The target is a DUF493 domain-containing protein from Bacteroidota, and the sequence may cover just one domain of it.

Target sequence: MKQDFEGLRKKLYKISFPDLYLFKFIVKSDVKKIAQIEALFNSDNAQIRLTESSKGTFVSISVKEIMLSSDEIINIYIQSSKIEGVIAL

Starting nanobody, numbered sequentially along the chain: QVQLQESGGGLVQAGGSLRLSCAASGTNVDLITSGWYRQAPGKEREFVATILVNGSTFYADSVKGRFTISRDNAKNTVYLQMNSLKPEDTAVYYCAVTDIDNPDEEYWGQGTQVTVSS

Predicted structure:
Amino acid sequence: MKQDFEGLRKKLYKISFPDLYLFKFIVKSDVKKIAQIEALFNSDNAQIRLTESSKGTFVSISVKEIMLSSDEIINIYIQSSKIEGVIAL
Amino acid sequence: QVQLQESGGGLVQAGGSLRLSCAASGTNVDLITSGWYRQAPGKEREFVATILVNGSTFYADSVKGRFTISRDNAKNTVYLQMNSLKPEDTAVYYCAVTDIDNPDEEYWGQGTQVTVSS
């Protein structure tokens, strides 16, 4: 399935890079799924926070990382879309 | 080859405490995301707690405030401190890890039985 990221690209045109970008994901509370999100980012530089969802069976994962281009940001969304059951916000 | 050995299970009265240990070999616990699951007879395995490489933790609602996950890098071990135990906590508890450098691979221990009597 190929997502259309054109709207996001237009928003990203206004950003001066490098930029500290905030990603948010919702994923089932699962050690492997959480690790798969972690693996998309540089563990030395990414700031990852987990918060519970209101239902308790899902976790919200917030990641701040310095991004060098809009293509890097879009690639993170593309890679996250390959992880079953992950919702990028 | 990652190998995990759980210990610390047993029989305990309701309201009591146990500490589970998961000793790892073939990997360093400070470089992996680790967690605990449990499975009661006739039920699906359920998530209990996780600790990330950066030390962040997350808990299932049913155990929040009663259970604490931690790790000791010197002993290469992940722990689950279980307080205020209830009969509903009776299950086989499994340690699981995923190396974020190889996140398609998940490793499991053999499980340790926890039985909480009323």

All structures and binding effects described here are computed predictions, not experimental findings.

## Design 1: Leu52Tyr

In the prediction, Leu52Tyr seems to hurt binding badly. The binder's Leu52, in CDR2, lies against target Ile34, Glu38, Ile48 and Leu50, a mostly hydrophobic patch between a helix and a strand. With tyrosine, the model finds no reliable arrangement of the complex. The long, rigid ring is probably too much for a space that suits leucine.

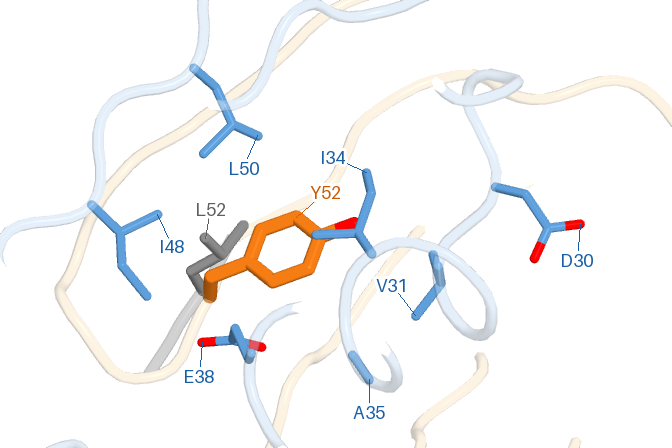
Leu52Tyr is laid onto the template's pose near target Ile34, Glu38, Ile48 and Leu50, with the old side chain gray, the new one orange and target residues blue. These views use one predicted model apiece and draw its polar contacts as dashes; some don't hold up in repeat predictions, and the text doesn't count them.

## Design 2: Pro103Phe

The Pro103Phe mutation sharply decreases the binder's predicted affinity. Pro103, in CDR3, rests on Gln36 and Ala39 of the target helix, whereas the mutant cannot be placed with confidence. Phenylalanine adds bulk and removes proline's restraint on the loop backbone, and either could spoil this close fit.

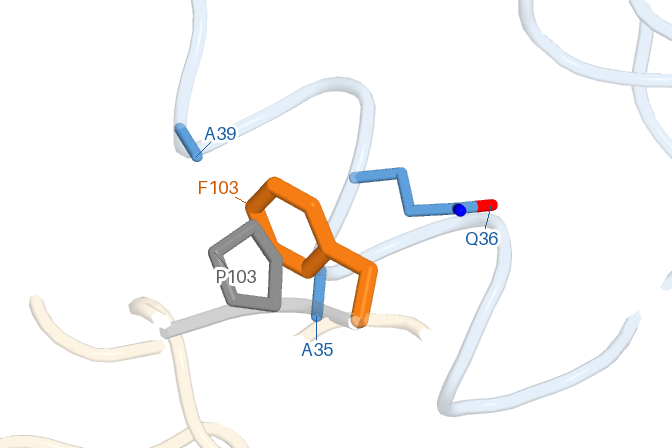
Pro103Phe is shown with target Ala35, Gln36 and Ala39.

## Design 3: Phe58Tyr

Phe58Tyr is expected to leave the nanobody better able to bind. At this CDR2 position, both rings lie across the target's strand residues Leu50, Thr51, Glu52 and Val59. Tyrosine keeps the aromatic face and adds a hydroxyl that may suit the polar surroundings, although the unchanged contacts do not explain the gain. This design becomes the template.

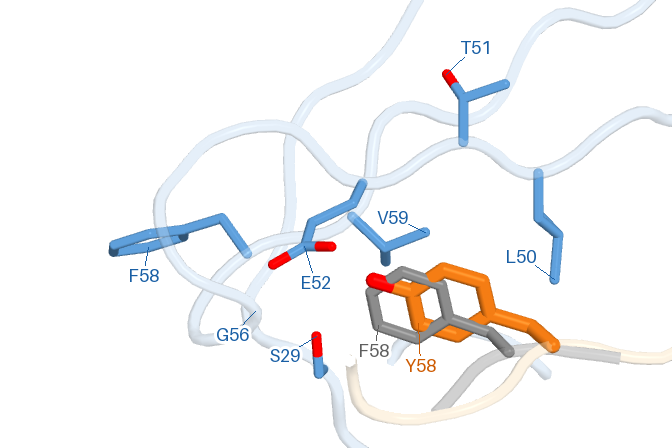
Phe58Tyr is shown with target Leu50, Thr51, Glu52 and Val59.

## Design 4: Ser34Lys

Compared with the template, Ser34Lys ranks far lower for predicted binding. The binder's Ser34, in CDR1, only grazes target Val31, and the lysine variant has no dependable docking. A lightly contacting position does not necessarily have room to spare: a long, charged chain here may crowd the interface or the nanobody's own fold.

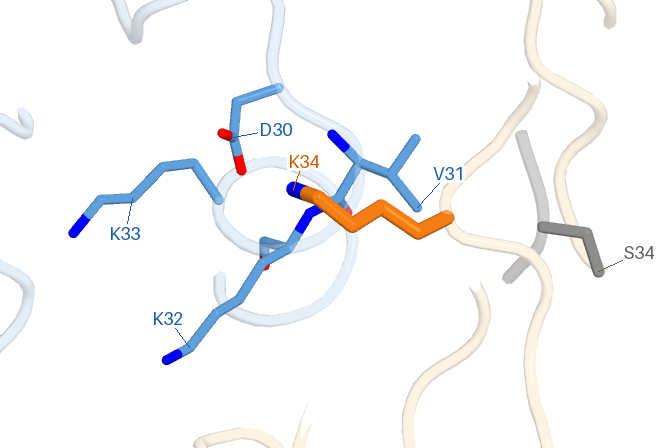
Ser34Lys is laid onto the template's pose beside target Asp30, Val31, Lys32 and Lys33.

## Design 5: Asp104Lys

Asp104Lys produces weaker predicted binding. In the template, this CDR3 aspartate hydrogen-bonds to target Gln36 and, through its backbone, to target Lys32. The mutant's position on the target is uncertain. Lysine cannot accept hydrogen bonds with its side chain as aspartate does, and it brings a positive charge near target Lys32, both plausible costs.

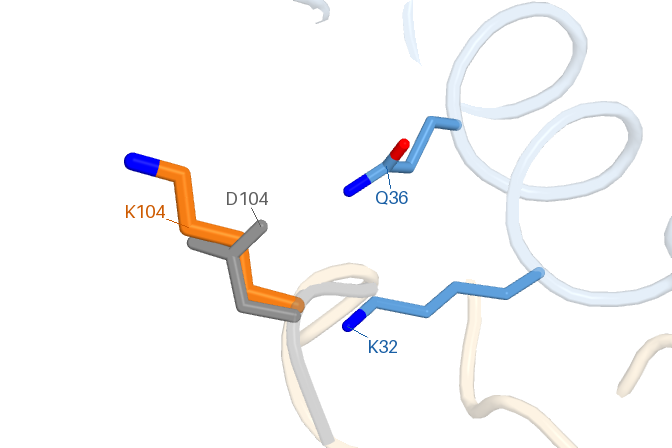
Asp104Lys is shown with target Lys32 and Gln36.

## Design 6: Asp104Leu

Modelling suggests that Asp104Leu does severe harm to binding. Leucine is closer to aspartate in shape but has no polar group to offer target Gln36, and no convincing complex emerges. Since this uncharged replacement fares even worse than lysine, repulsion alone cannot account for the position's sensitivity. Loss of aspartate's polar interactions is the likelier common cause.

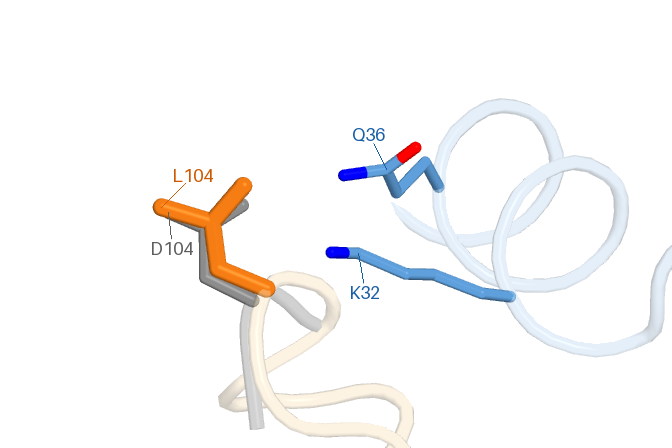
Asp104Leu is shown with target Lys32 and Gln36.

## Design 7: Asn54Asp

Within the binder, Asn54Asp lowers the computed affinity. Asn54, in CDR2, bonds to the backbone of target Ile48 in the starting design, though in the current template it merely brushes Ile48 and Glu38. With aspartate, the binding mode is unresolved. The size hardly changes, so the cost may come from losing the amide's hydrogen-bond donor or from placing a negative charge near target Glu38.

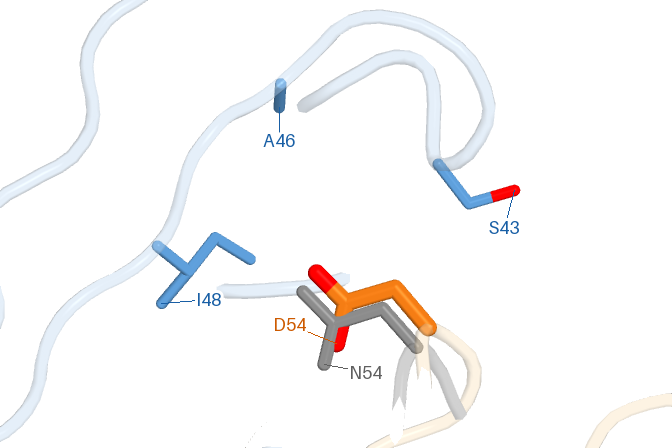
Asn54Asp is shown with target Ser43, Ala46 and Ile48.

## Design 8: Asn54Trp

The Asn54Trp variant is predicted to be much less able to bind. Asparagine's light contact with target Glu38 and Ile48 gives way to a complex the model cannot settle. Taken with the aspartate result, this suggests that the CDR2 turn prefers a small, neutral, polar residue to either charge or bulk.

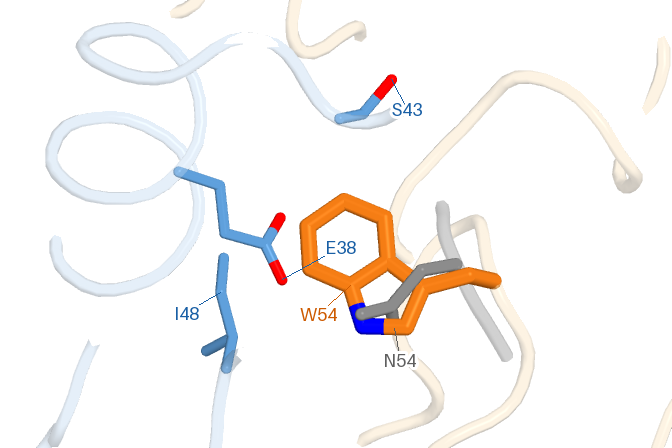
Asn54Trp is shown with target Glu38, Ser43 and Ile48.

## Design 9: Pro103Trp

Pro103Trp falls far below the template in predicted binding. In this template, the binder's proline sits against target Gln36 and Ala39 and also makes a backbone hydrogen bond to Gln36. Tryptophan, like phenylalanine, yields no trustworthy placement. Large aromatics seem unsuited here, but these two mutations cannot separate crowding from a change in loop shape.

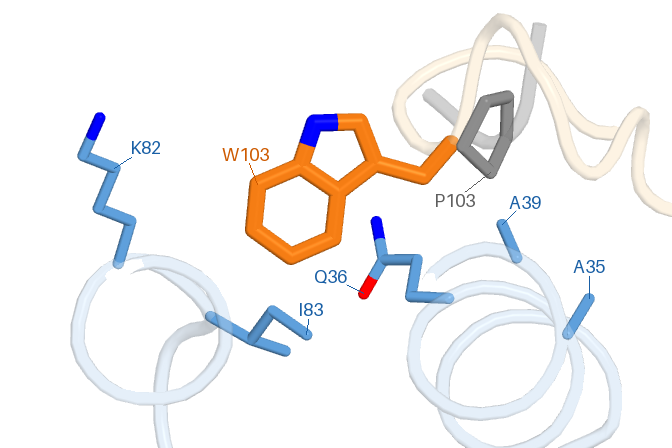
Pro103Trp is laid onto the template's pose near target Ala35, Gln36, Ala39, Lys82 and Ile83.

## Design 10: Leu52Asp

The computed result of Leu52Asp is much weaker binding. The mutation removes the binder's hydrocarbon surface facing target Ile34, Ile48 and Leu50, and the model no longer docks the nanobody reliably. A carboxylate would probably lose its water against these residues while also sitting near target Glu38. Avoiding bulk is apparently not enough at this position, which also seems to need a nonpolar side chain.

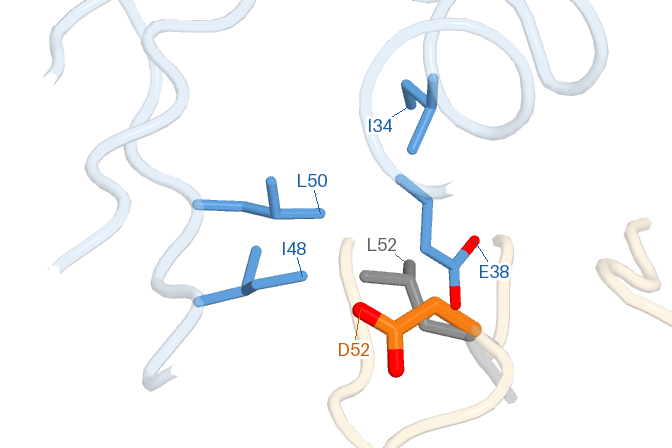
Leu52Asp is laid onto the template's pose beside target Ile34, Glu38, Ile48 and Leu50.

## Design 11: Tyr58Ile

Tyr58Ile appears, in the model, to damage binding heavily. The binder's tyrosine spans target Leu50, Thr51, Glu52 and Val59, while the isoleucine variant has no well-defined position. Isoleucine is hydrophobic but shorter and branched, so it probably cannot cover the strands as the flat ring of phenylalanine or tyrosine does.

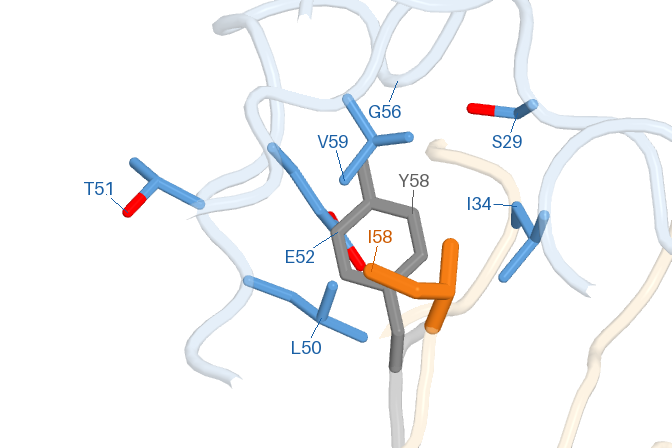
Tyr58Ile is shown with target Leu50, Thr51, Glu52 and Val59.

## Design 12: Val53Ala

Val53Ala greatly reduces the nanobody's expected affinity. Val53, in CDR2, leans on target Glu38 and hydrogen-bonds to it through the backbone. Alanine could in principle keep that bond, yet the predicted complex becomes unreliable. The valine side chain may therefore matter for its own packing or for holding the loop backbone toward Glu38.

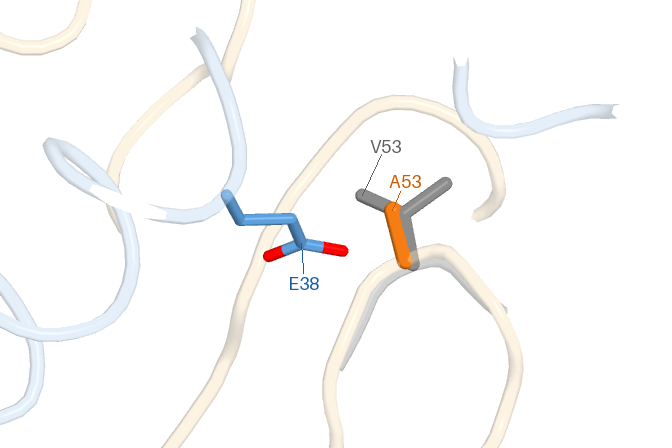
Val53Ala is shown with target Glu38.

## Design 13: Ile100Met

Ile100Met is predicted to leave the binder less able to engage the target. Ile100, in CDR3, fits against Ala35, Glu38 and Ala39 on the target helix, and the methionine variant is not confidently positioned. Both residues are hydrophobic, which points to shape: a compact, branched chain probably suits this alanine-lined surface better than a longer, flexible one.

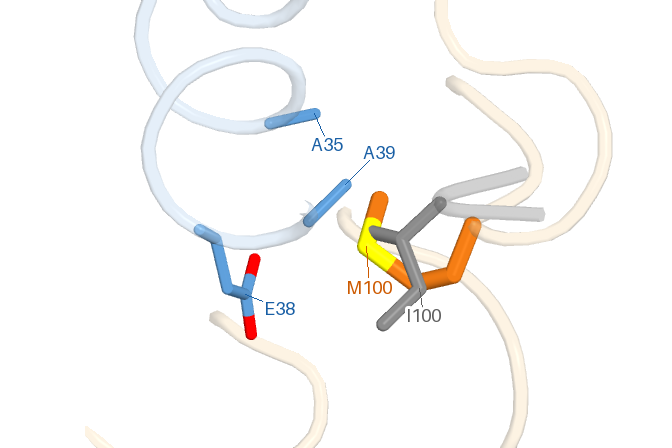
Ile100Met is shown with target Ala35, Glu38 and Ala39.

## Design 14: Thr98Val

Set against the template, Thr98Val ranks far higher for predicted binding. Threonine at this CDR3 position contacts only target Ala35, whereas valine also reaches Val31 and Lys32. Exchanging a hydroxyl for a methyl keeps the shape and likely gives a better match to the nonpolar face of the helix.

The gain comes despite losses elsewhere. Binder Tyr58 leaves target Thr51, binder Ile100 leaves target Ala35, and binder Pro103 gives up its backbone bond to target Gln36. Val98 joins Tyr58 in the new template.

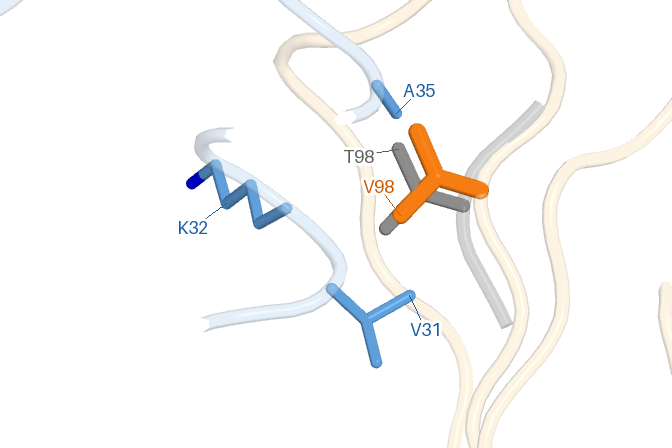
Thr98Val is shown with target Val31, Lys32 and Ala35.

## Design 15: Glu106Asp

Glu106Asp leaves predicted binding essentially unaltered. The binder's Glu106, in CDR3, lies against target Lys32 but near the like charge of target Asp30. The shorter aspartate keeps the Lys32 contact and avoids that close approach, and framework Tyr37 gains a hydrogen bond to target Asp30. These changes look favorable but bring no clear benefit, so the template keeps Glu106.

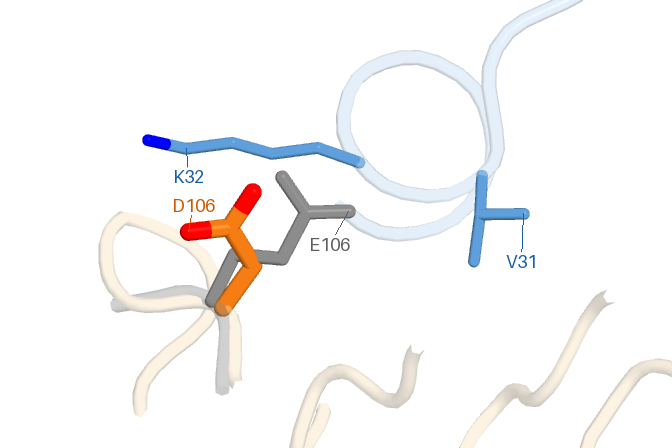
Glu106Asp is shown with target Val31 and Lys32.

## Design 16: Leu52Trp

Leu52Trp looks very harmful to modelled binding. Leucine's fit against target Ile34, Glu38, Ile48 and Leu50 is replaced by an uncertain docking. Tryptophan offers ample hydrophobic surface, so the result supports the inference from tyrosine that this site has too little room for a large ring.

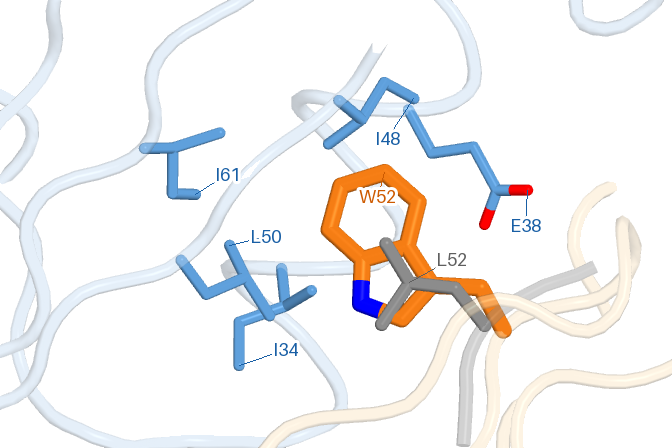
Leu52Trp is shown with target Ile34, Glu38, Ile48, Leu50 and Ile61.

## Design 17: Leu52Ile

The Leu52Ile mutation increases the binder's predicted affinity. Isoleucine keeps contact with target Glu38, Ile48 and Leu50 but loses Ile34, and neighboring binder Val53 stops packing against Glu38. In exchange, binder Asn54 hydrogen-bonds to the backbone of target Ile48, while binder Tyr58 and Ile100 regain target Thr51 and Ala35, respectively.

Unlike the earlier replacements, isoleucine preserves both leucine's size and its nonpolar character. Its different branching may seat the surrounding loops better. Ile52 is carried forward with Tyr58 and Val98.

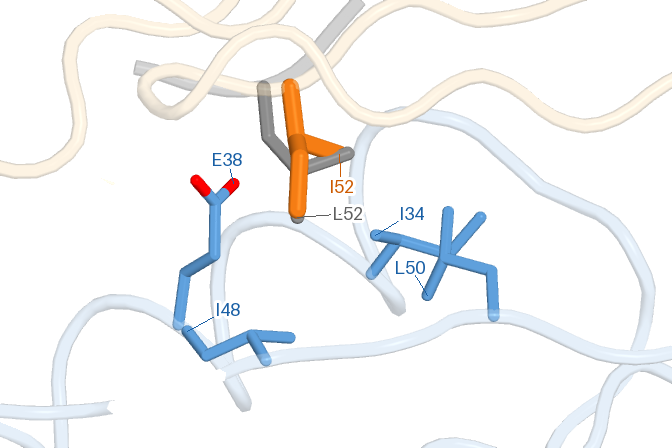
Leu52Ile is shown with target Ile34, Glu38, Ile48 and Leu50.

## Design 18: Gly35Trp

With Gly35Trp, the nanobody is expected to be far less able to bind. The binder's Gly35, at the end of CDR1, makes only glancing contact with target Val31, and tryptophan leaves the model without a credible complex. The absence of a side chain may be what lets the target helix approach, although disruption of the nanobody itself is also possible.

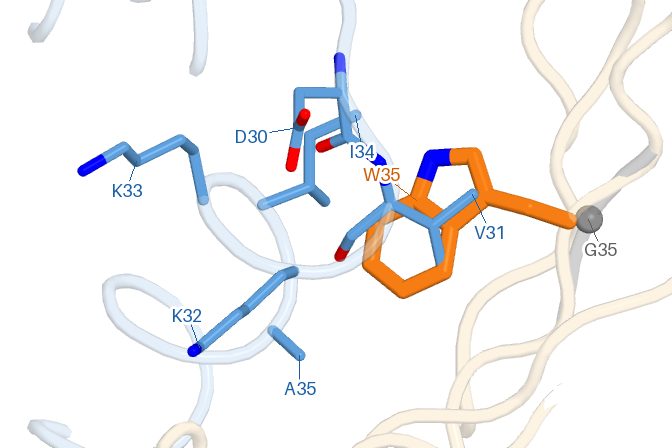
Gly35Trp is laid onto the template's pose beside target residues Asp30 through Ala35.

## Design 19: Thr33Val

Thr33Val ranks below the template for predicted binding. The binder's Thr33, in CDR1, touches target Ala35 and hydrogen-bonds to target Glu38. Valine keeps the first contact and loses the second. Binder Val53 gains packing and binder Asn54 a backbone bond, both with Glu38, but these apparently do not compensate.

The same substitution is favorable at position 98, where threonine shows no hydrogen bond to the target. Here the hydroxyl has a charged partner, which probably explains the difference. Thr33 stays.

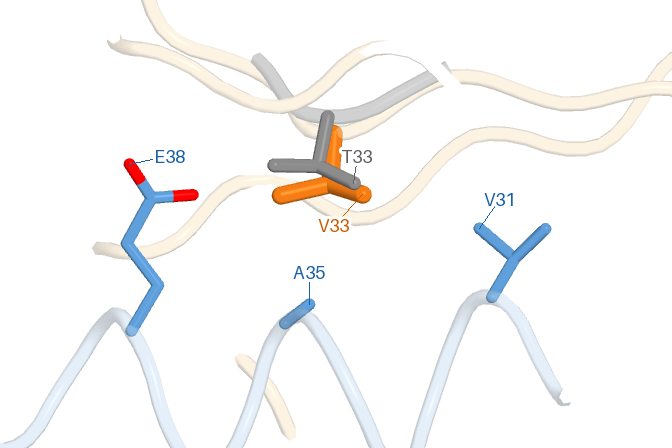
Thr33Val is shown with target Val31, Ala35 and Glu38.

## The final design

The best design is Design 17, carrying Leu52Ile + Phe58Tyr + Thr98Val. It is predicted to bind far better than the starting nanobody, and its interface is modelled with confidence.

Final sequence: QVQLQESGGGLVQAGGSLRLSCAASGTNVDLITSGWYRQAPGKEREFVATIIVNGSTYYADSVKGRFTISRDNAKNTVYLQMNSLKPEDTAVYYCAVVDIDNPDEEYWGQGTQVTVSS

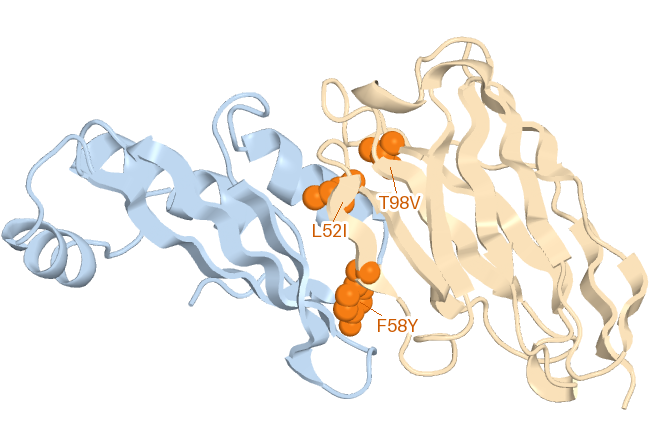
The whole final complex is shown with the target pale blue, the binder pale orange and the side chains that differ from the start as orange spheres.

## What the target wants

The predictions favor compact, branched, nonpolar side chains against the target helix that runs through Val31 to Ala39. Binder Val98, on target Lys32 and Ala35, gives the largest gain, and isoleucine is preferred to methionine at binder position 100. Beside the helix, target Ile48 and Leu50 call for a medium-sized aliphatic residue at binder position 52, with isoleucine ahead of leucine. The target's strand surface around Leu50, Thr51, Glu52 and Val59 favors an aromatic ring at binder position 58, preferably tyrosine, which in the final model also hydrogen-bonds to the backbone of target Phe58.

Polar partners are favored around this packing. Target Glu38 takes hydrogen bonds from binder Thr33 and the backbone of binder Val53, the backbone of target Ile48 pairs with binder Asn54 and Ser56, and target Gln36 and Lys32 pair with binder Asp104. The framework also takes part, with Tyr37 and Phe47 on target Val31 and Lys64 in a salt bridge with target Glu52, though these positions and Ser56 are untested. Binder position 106 tolerates either acidic residue.

The predictions argue against large rings at binder positions 35, 52, 54 and 103, and against lysine at 34 or aspartate at 52 and 54. They also disfavor shrinking Val53 or removing the polar groups of Thr33 and Asp104. Every predicted gain comes from a conservative mutation that refines an existing contact while roughly keeping the side chain's size.